# Minibinder variants against a bacterial integron gene cassette protein

The target is a bacterial integron gene cassette protein.

Target sequence: MDSKVRILVRKLSDVFADGHVEYRFEAQLHKFRIDHEGPTFWLYISREFAEDHTEEELVTSLVSWNISEAFRSSPKSRWLFLSETGVREVDCEFGKDR

Starting binder sequence: NSEEEDRELQFKEKKQDAKILAAMLKKMPPSELKKLEAELKKMGVIKSISDFISELNKAANATSMSEEPFVNKVSQKIRVALKIIKKIKAQ

Structure prediction before any mutation:
């Protein structure tokens, strides 16, 4: 497991201490699934973004965006995408039933 | 399937990055913008700041996955530009 992925899983597990963090790499995306009471949360990080940033920069991005609040403010599943300009909630049109 | 949906998500997010950076450059103090332009030109990343802003707007308005190679190239320039902006603002 890549050291950047390991550090991110650890940080997410700290933030969501009551939850379980799963990881997959798929379609050039690092995908972190966070299961706890209630809806499932996802954090996506592109391969390119992870390669272009240090471990410290990646962890700092998670902290500065207050991802716990972003997820807990919603009664439904959420997808967050970490991009060059910040963390954004993505509308699940790509993941919704169609 | 989910692979194509993931590619489209990344494409969409890169367009949004371009939109956000274009807006940031519009608000940037002229002295900082001049420093950014000089660094990006020195690195061979851009020919001018006006050309770069034009690229950002074009990427932000891309409507088809056929433009993905162009949007990807602009995204690489965005990464470099944002690192330089961070250094400028830390001074």
């Amino acid at each position: 497991m890549d050291s950047k992925v390991r550090i991110l899983v650890r940080k997410l597990s700290d933030v969501f201490a009551d939850g379980h963090v799963e990881y997959r790499f798929e379609a050039q995306l690092h995908k972190f699934r966070i299961d706890h009471e209630g809806p499932t949360f996802w954090l996506y990080i592109s391969r390119e973004f992870a390669e272009d940033h240090t471990e410290e920069e990646l962890v700092t991005s998670l902290v500065s965006w207050n991802i716990s609040e972003a997820f807990r403010s919603s009664p439904k599943s959420r997808w967050l995408f970490l991009s060059e300009t910040g963390v954004r909630e993505v509308d699940c049109e790509f993941g919704k039933d169609r | 399937n989910s692979e194509e949906e993931d590619r489209e998500l990344q494409f969409k997010e890169k367009k949004q990055d371009a939109k956000i950076l274009a807006a940031m450059l519009k608000k940037m103090p002229p002295s900082e913008l001049k420093k950014l332009e000089a660094e990006l030109k020195k690195m061979g990343v851009i020919k001018s700041i006006s050309d770069f802003i034009s690229e950002l707007n074009k990427a932000a308005n891309a409507t088809s996955m056929s433009e993905e190679p162009f949007v990807n190239k602009v995204s690489q320039k965005i990464r470099v530009a944002l690192k330089i902006i961070k250094k400028i603002k830390a001074q």

All structures and binding effects described here come from prediction rather than experiment.

## 1. Binder positions 3, 8 and 20

With alanine in place of Glu3, arginine in place of Glu8 and proline in place of Ile20, the variant is predicted to bind far worse than the starting design. No reliable complex emerges. Originally, Glu3 rests against target Ala27, Glu8 grazes target Phe94 and Ile20 meets target Thr85. Proline lacks the amide hydrogen that helices rely on, so it may distort helix 1, which carries most of the interface.

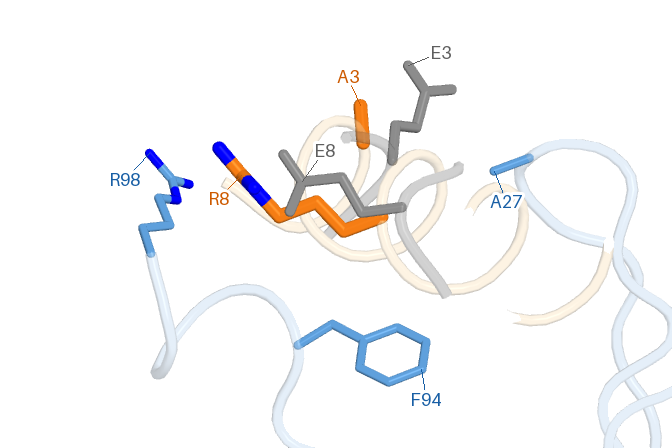
Binder Arg8 and Ala3 with target Ala27, Phe94 and Arg98, showing old side chains in gray, new ones in orange and target residues in blue. In every panel, a dashed line is a polar contact in that particular model; the text follows the consensus of the predictions, so the two can differ.

## 2. Binder positions 5, 9 and 10

Predicted affinity falls sharply with arginine in place of Glu5, alanine in place of Leu9 and arginine in place of Gln10. The binding mode becomes uncertain. In the starting design, Glu5 touches target Phe94, Leu9 sits among target Tyr44, Phe81, Val90 and Phe94, and Gln10 lies against target Leu29 and Phe81. Shrinking the leucine and bringing charge to this hydrophobic patch could both be costly.

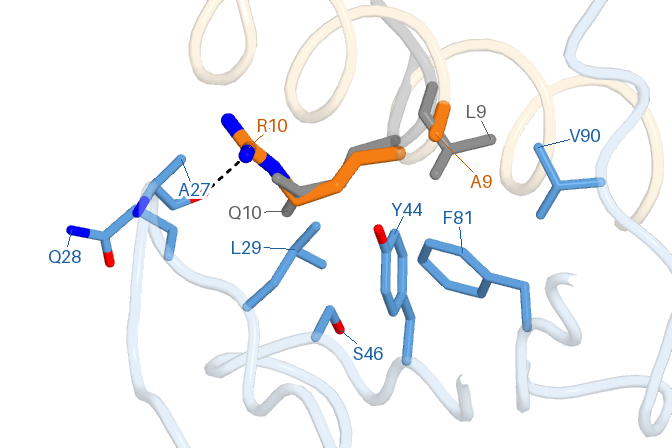
Binder Arg10 and Ala9 with target Leu29, Tyr44, Phe81 and Val90.

## 3. Binder positions 1 and 9

Glutamine in place of Asn1 and isoleucine in place of Leu9 come out behind in the prediction. Gln1 gains a hydrogen bond to target Tyr44, while position 9 loses that ring but keeps its other partners. Isoleucine branches closer to the backbone and may fit the patch less well.

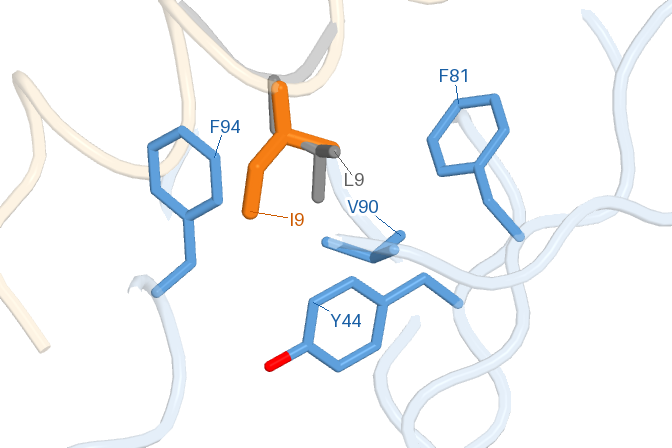
Binder Ile9 with target Tyr44, Phe81, Val90 and Phe94.

## 4. Binder positions 10, 13 and 16

The modelled interface improves with isoleucine in place of both Gln10 and Glu13 and glutamate in place of Gln16, making this variant the running best. Position 10 gives up a hydrogen bond to the backbone of target Ala27, keeps target Leu29 and Phe81, and adds target Gln28 and Ser46. Ile13 still touches target Phe81 but cannot maintain the salt bridge to target Arg88, which Glu16 only brushes. Elsewhere, binder Gln76 gains hydrogen bonds to target Glu48 and Asp52. Broader nonpolar packing at position 10 is a plausible, though not isolated, source of the gain.

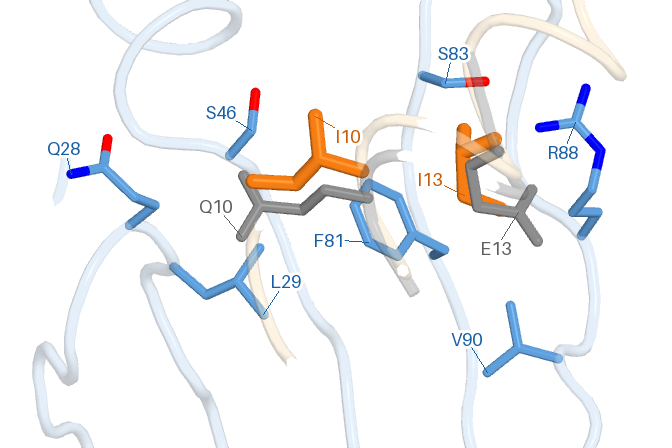
Binder Ile10 and Ile13 with target Gln28, Leu29, Ser46, Phe81 and Arg88.

## 5. Binder positions 13 and 20

With glutamate in place of Ile13 and threonine in place of Ile20, predicted affinity rises. The restored Glu13 recovers its salt bridge and backbone hydrogen bond to target Arg88 while staying against target Phe81. Glutamate seems suited to this spot, offering methylene groups to the ring and a charge to the arginine. Thr20 meets target Thr85 as isoleucine did. This variant becomes the running best, carrying Ile10 and Glu16 forward.

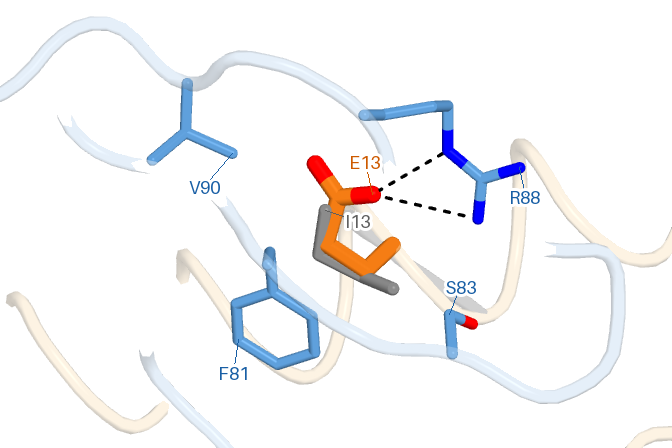
Binder Glu13 with target Phe81, Ser83, Arg88 and Val90.

## 6. Binder positions 10 and 14

Leucine in place of Ile10 and histidine in place of Lys14 give a variant predicted to bind far worse. Leu10 keeps target Leu29 and Phe81 but misses Gln28 and Ser46. His14 offers target Glu48 a hydrogen bond where lysine made a salt bridge. Binder Asp17 also loses its hydrogen bonds to the backbone of target Glu84 and Thr85, suggesting that the helix sits differently.

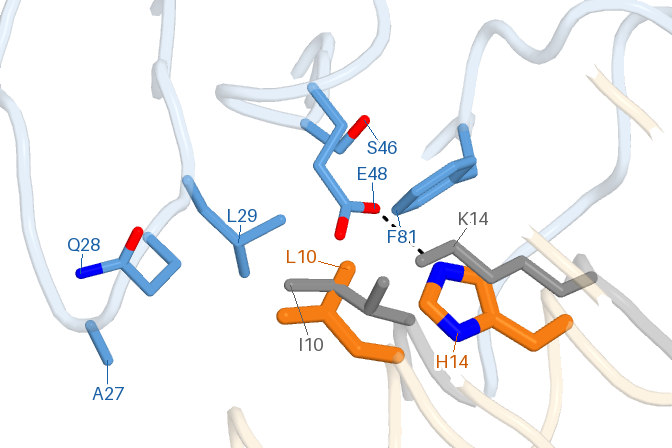
Binder Leu10 and His14 with target Gln28, Leu29, Ser46, Glu48 and Phe81.

## 7. Binder positions 6, 17 and 78

The modelled interface deteriorates greatly with arginine in place of Asp6, threonine in place of Asp17 and histidine in place of Ile78. Arg6 pairs with target Glu26 but faces the like charge of target Lys31, reversing the aspartate's situation. Position 78 loses only a marginal contact with target Glu84. The likelier cost is at position 17, where aspartate hydrogen-bonds to the target's Ser83–Thr85 turn and pairs with target Arg88, whereas threonine merely touches Glu84.

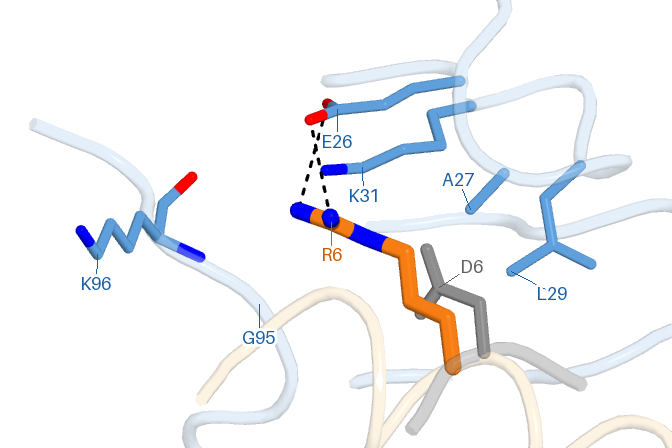
Binder Arg6 with target Glu26, Ala27, Leu29 and Lys31.

## 8. Binder positions 3, 5 and 10

Lysine in place of Glu3, arginine in place of Glu5 and threonine in place of Ile10 come out far behind in the prediction. No dependable placement is found. Threonine branches like isoleucine but is smaller and polar, and may cover target Leu29 and Phe81 poorly. The charge reversals near the binder's N-terminus could also contribute.

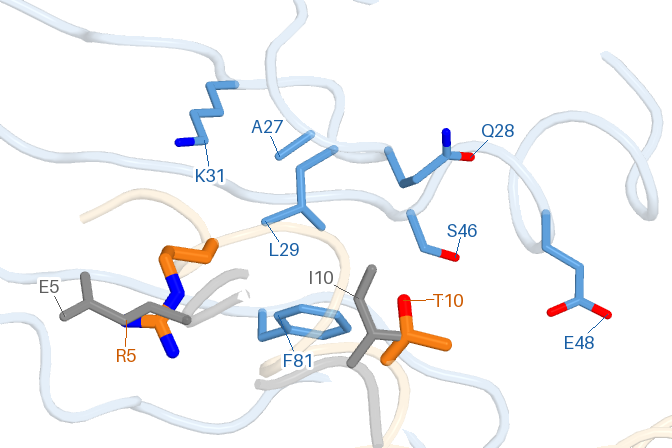
Binder Thr10 and Arg5, overlaid on the earlier design's pose, with target Gln28, Leu29, Lys31, Ser46 and Phe81.

## 9. Binder positions 1, 10 and 32

With glutamine in place of Asn1, leucine in place of Ile10 and phenylalanine in place of Glu32, predicted affinity falls steeply. Gln1 settles against target Cys92 and Phe94, and position 32 remains outside the interface. Leu10 retains only target Phe81, and binder Asp17 again loses its bonds to the target backbone. The echo of variant 6 suggests that shape matters at position 10 as well as hydrophobicity.

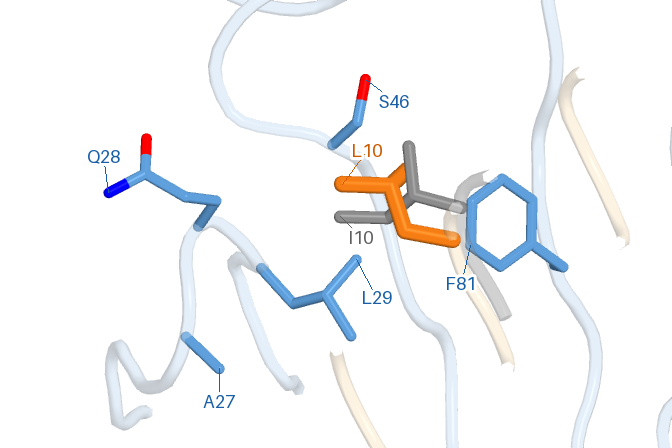
Binder Leu10 with target Gln28, Leu29, Ser46 and Phe81.

## 10. Binder positions 14, 16 and 17

A variant with phenylalanine in place of Lys14, histidine in place of Glu16 and glutamate in place of Asp17 is predicted to bind much worse. Its position on the target is unresolved. Phenylalanine cannot form the salt bridge to target Glu48, histidine removes a negative charge beside target Arg88, and glutamate may be too long for the target's Ser83–Thr85 turn.

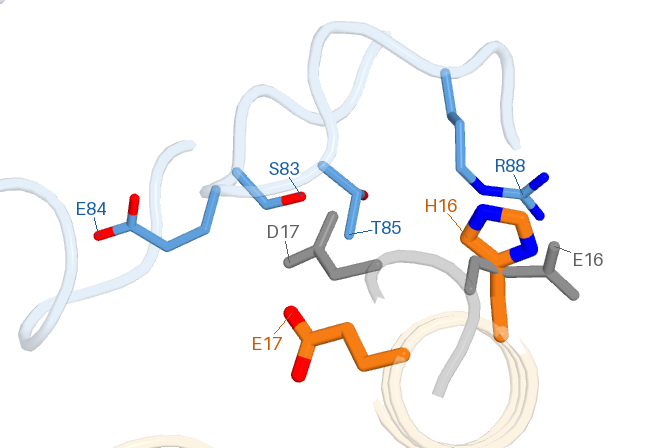
Binder Glu17 and His16 with target Ser83, Glu84, Thr85 and Arg88.

## 11. Binder positions 13, 14 and 79

Predicted affinity drops heavily with arginine in place of Glu13, glutamate in place of Lys14 and leucine in place of Arg79. No trustworthy complex forms in the model. The original residues make salt bridges with target Arg88, Glu48 and Asp52, respectively. The substitutions at 13 and 14 would turn attraction into repulsion, and leucine has no charge to offer.

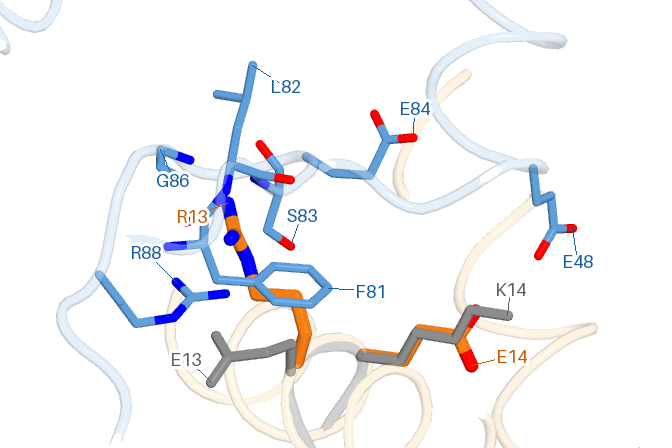
Binder Arg13 and Glu14, overlaid on the earlier design's pose, with target Glu48, Phe81 and Arg88.

## 12. Binder positions 5, 9 and 10

Leucine in place of Glu5, with methionine in place of both Leu9 and Ile10, comes out behind in the prediction. Leu5 newly reaches target Phe94 and Arg98, and Met9 adds target Leu29 and Phe94. However, Met10 misses target Gln28 and Ser46, and binder Lys83 loses its salt bridge to target Glu57. The added hydrophobic contact apparently fails to offset the losses, perhaps because flexible methionines are costly to immobilize.

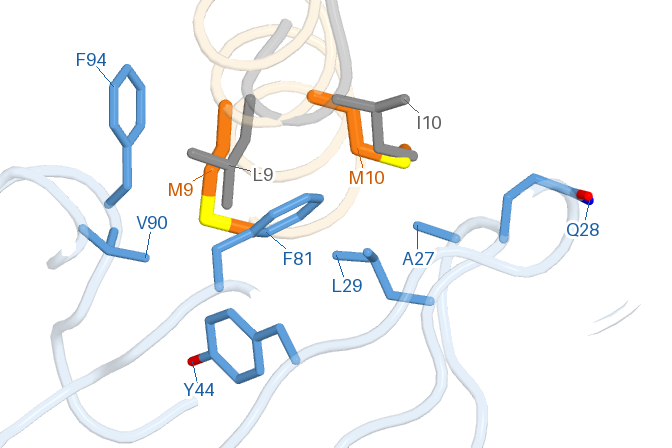
Binder Met9 and Met10 with target Leu29, Tyr44, Phe81, Val90 and Phe94.

## 13. Binder positions 3, 6 and 13

With arginine in place of Glu3, threonine in place of Asp6 and lysine in place of Glu13, the modelled interface deteriorates severely. The binder has no well-defined placement. Threonine cannot reproduce the salt bridge from Asp6 to target Lys31, and Lys13 would confront target Arg88 with a like charge.

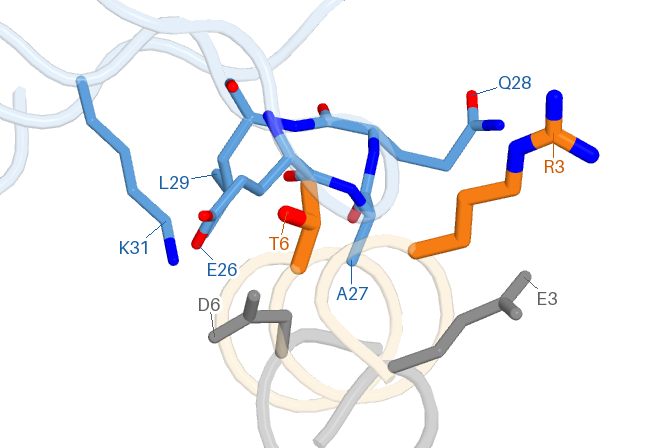
Binder Thr6 and Arg3, overlaid on the earlier design's pose, with target Glu26, Ala27, Leu29 and Lys31.

## 14. Binder positions 9 and 13

Aspartate in place of Leu9 and lysine in place of Glu13 yield a variant predicted to bind far worse. Again the complex cannot be modelled reliably. Aspartate would bury a charge among target Tyr44, Phe81 and Val90, and lysine would oppose target Arg88. Either might be enough.

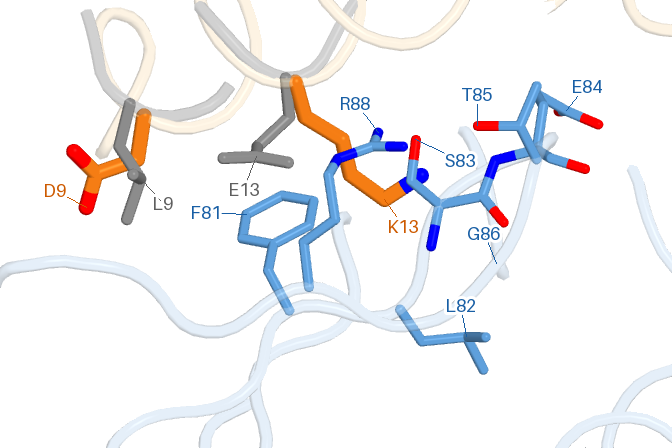
Binder Asp9 and Lys13, overlaid on the earlier design's pose, with target Phe81, Ser83 and Arg88.

## 15. Binder positions 20 and 23

Predicted affinity is essentially unchanged with isoleucine in place of Thr20 and glutamate in place of Ala23, so the running best stands. Either residue at position 20 contacts target Thr85, and position 23 makes no lasting contact. This tolerance suggests that variant 5 owed its gain mainly to Glu13.

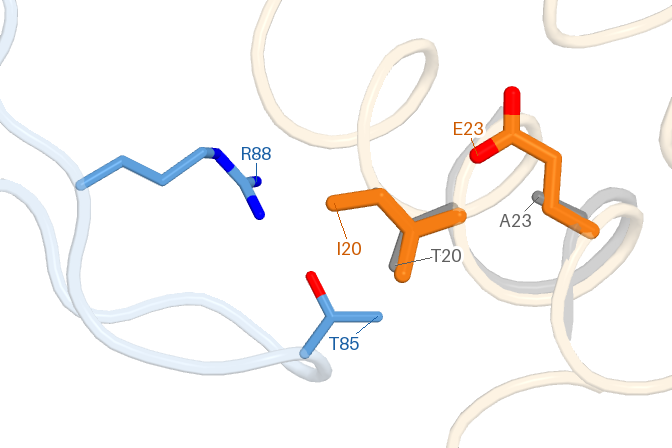
Binder Ile20 and Glu23 with target Thr85 and Arg88.

## 16. Binder positions 13 and 17

Valine in place of Glu13 and glutamate in place of Asp17 come out far behind in the prediction. Val13 retains only target Phe81. Glu17 keeps a hydrogen bond to the backbone of target Glu84 but loses those to Ser83 and Thr85. Neither residue now pairs with target Arg88. Since variant 4 came out ahead without Glu13, the longer acid at position 17 is the stronger suspect.

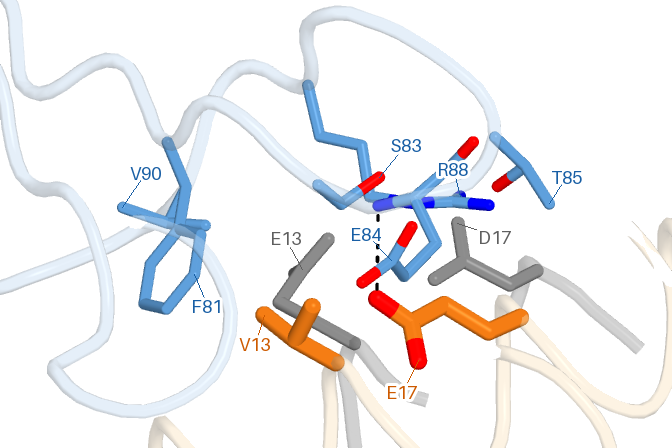
Binder Glu17 and Val13 with target Phe81, Ser83, Glu84, Thr85 and Arg88.

## 17. Binder positions 6, 9 and 79

With serine in place of Asp6, tryptophan in place of Leu9 and threonine in place of Arg79, predicted affinity falls. Ser6 and Thr79 hydrogen-bond to the target's Ala27 backbone and Glu84, respectively, but the salt bridges to target Lys31 and Asp52 disappear. Trp9 leaves target Tyr44 and Phe81 to lie against Val90, Asp91 and Phe94, probably because it is too bulky for the leucine's site.

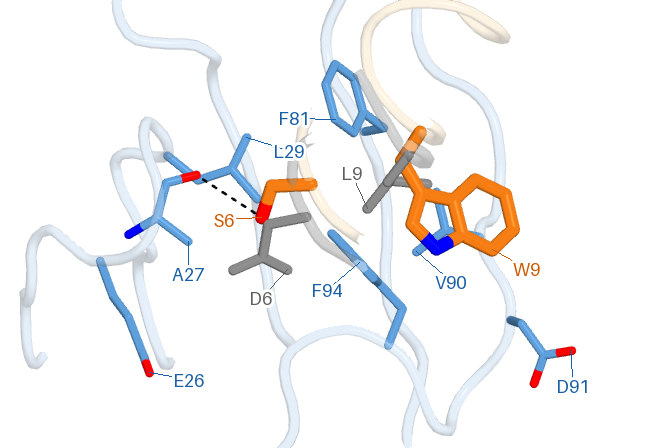
Binder Trp9 and Ser6 with target Ala27, Leu29, Phe81, Val90, Asp91 and Phe94.

## 18. Binder positions 1 and 16

The variant with methionine in place of Asn1 and lysine in place of Glu16 is predicted to bind worse. Position 1 only skims the target with either residue. Lys16 still lies against target Arg88 but shares its charge, making repulsion the likelier explanation.

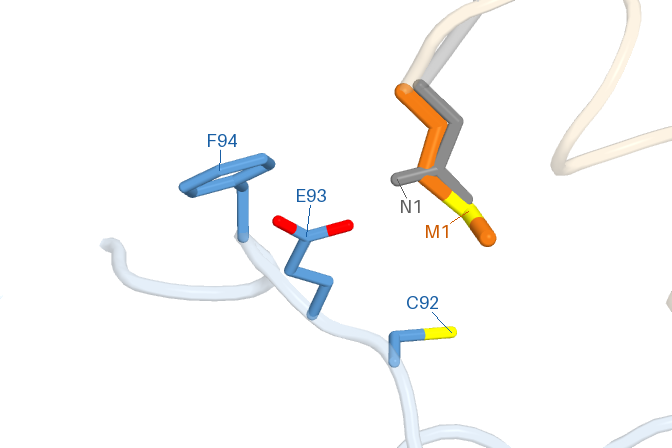
Binder Met1 with target Cys92, Glu93 and Phe94.

## The final design

Variant 5 is the best overall and is predicted to bind far better than the starting design. It has isoleucine in place of Gln10, glutamate in place of Gln16 and threonine in place of Ile20.

Final binder sequence: NSEEEDRELIFKEKKEDAKTLAAMLKKMPPSELKKLEAELKKMGVIKSISDFISELNKAANATSMSEEPFVNKVSQKIRVALKIIKKIKAQ

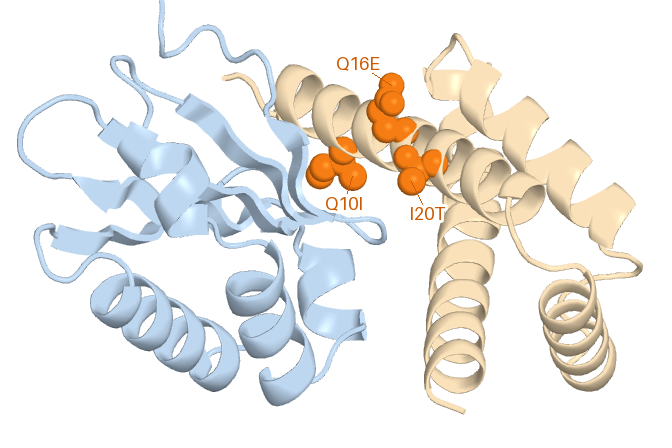
The final complex, with the target in pale blue, the binder in pale orange and side chains that differ from the start as orange spheres.

## What the predictions favor

Because substitutions were always made together, these preferences are inferences. The predictions favor a closely fitted hydrophobic pair on binder helix 1: Leu9 against target Tyr44, Phe81 and Val90, and Ile10 against target Gln28, Leu29, Ser46 and Phe81. Even similar hydrophobic side chains accompany poorer predicted binding here.

Around target Arg88, the predictions favor acidic binder residues: Glu13, Glu16 and especially Asp17, whose short side chain also hydrogen-bonds to the target's Ser83–Thr85 turn. Binder Asp6 pairs with target Lys31, while binder Lys14, Arg79 and Lys83 complement target Glu48, Asp52 and Glu57. Binder position 20 accepts threonine or isoleucine.

The changes to avoid are positive charge at binder positions 13 and 16, a longer or uncharged residue at 17, charge or altered shape at 9 and 10, loss of the flanking salt bridges, and proline within helix 1.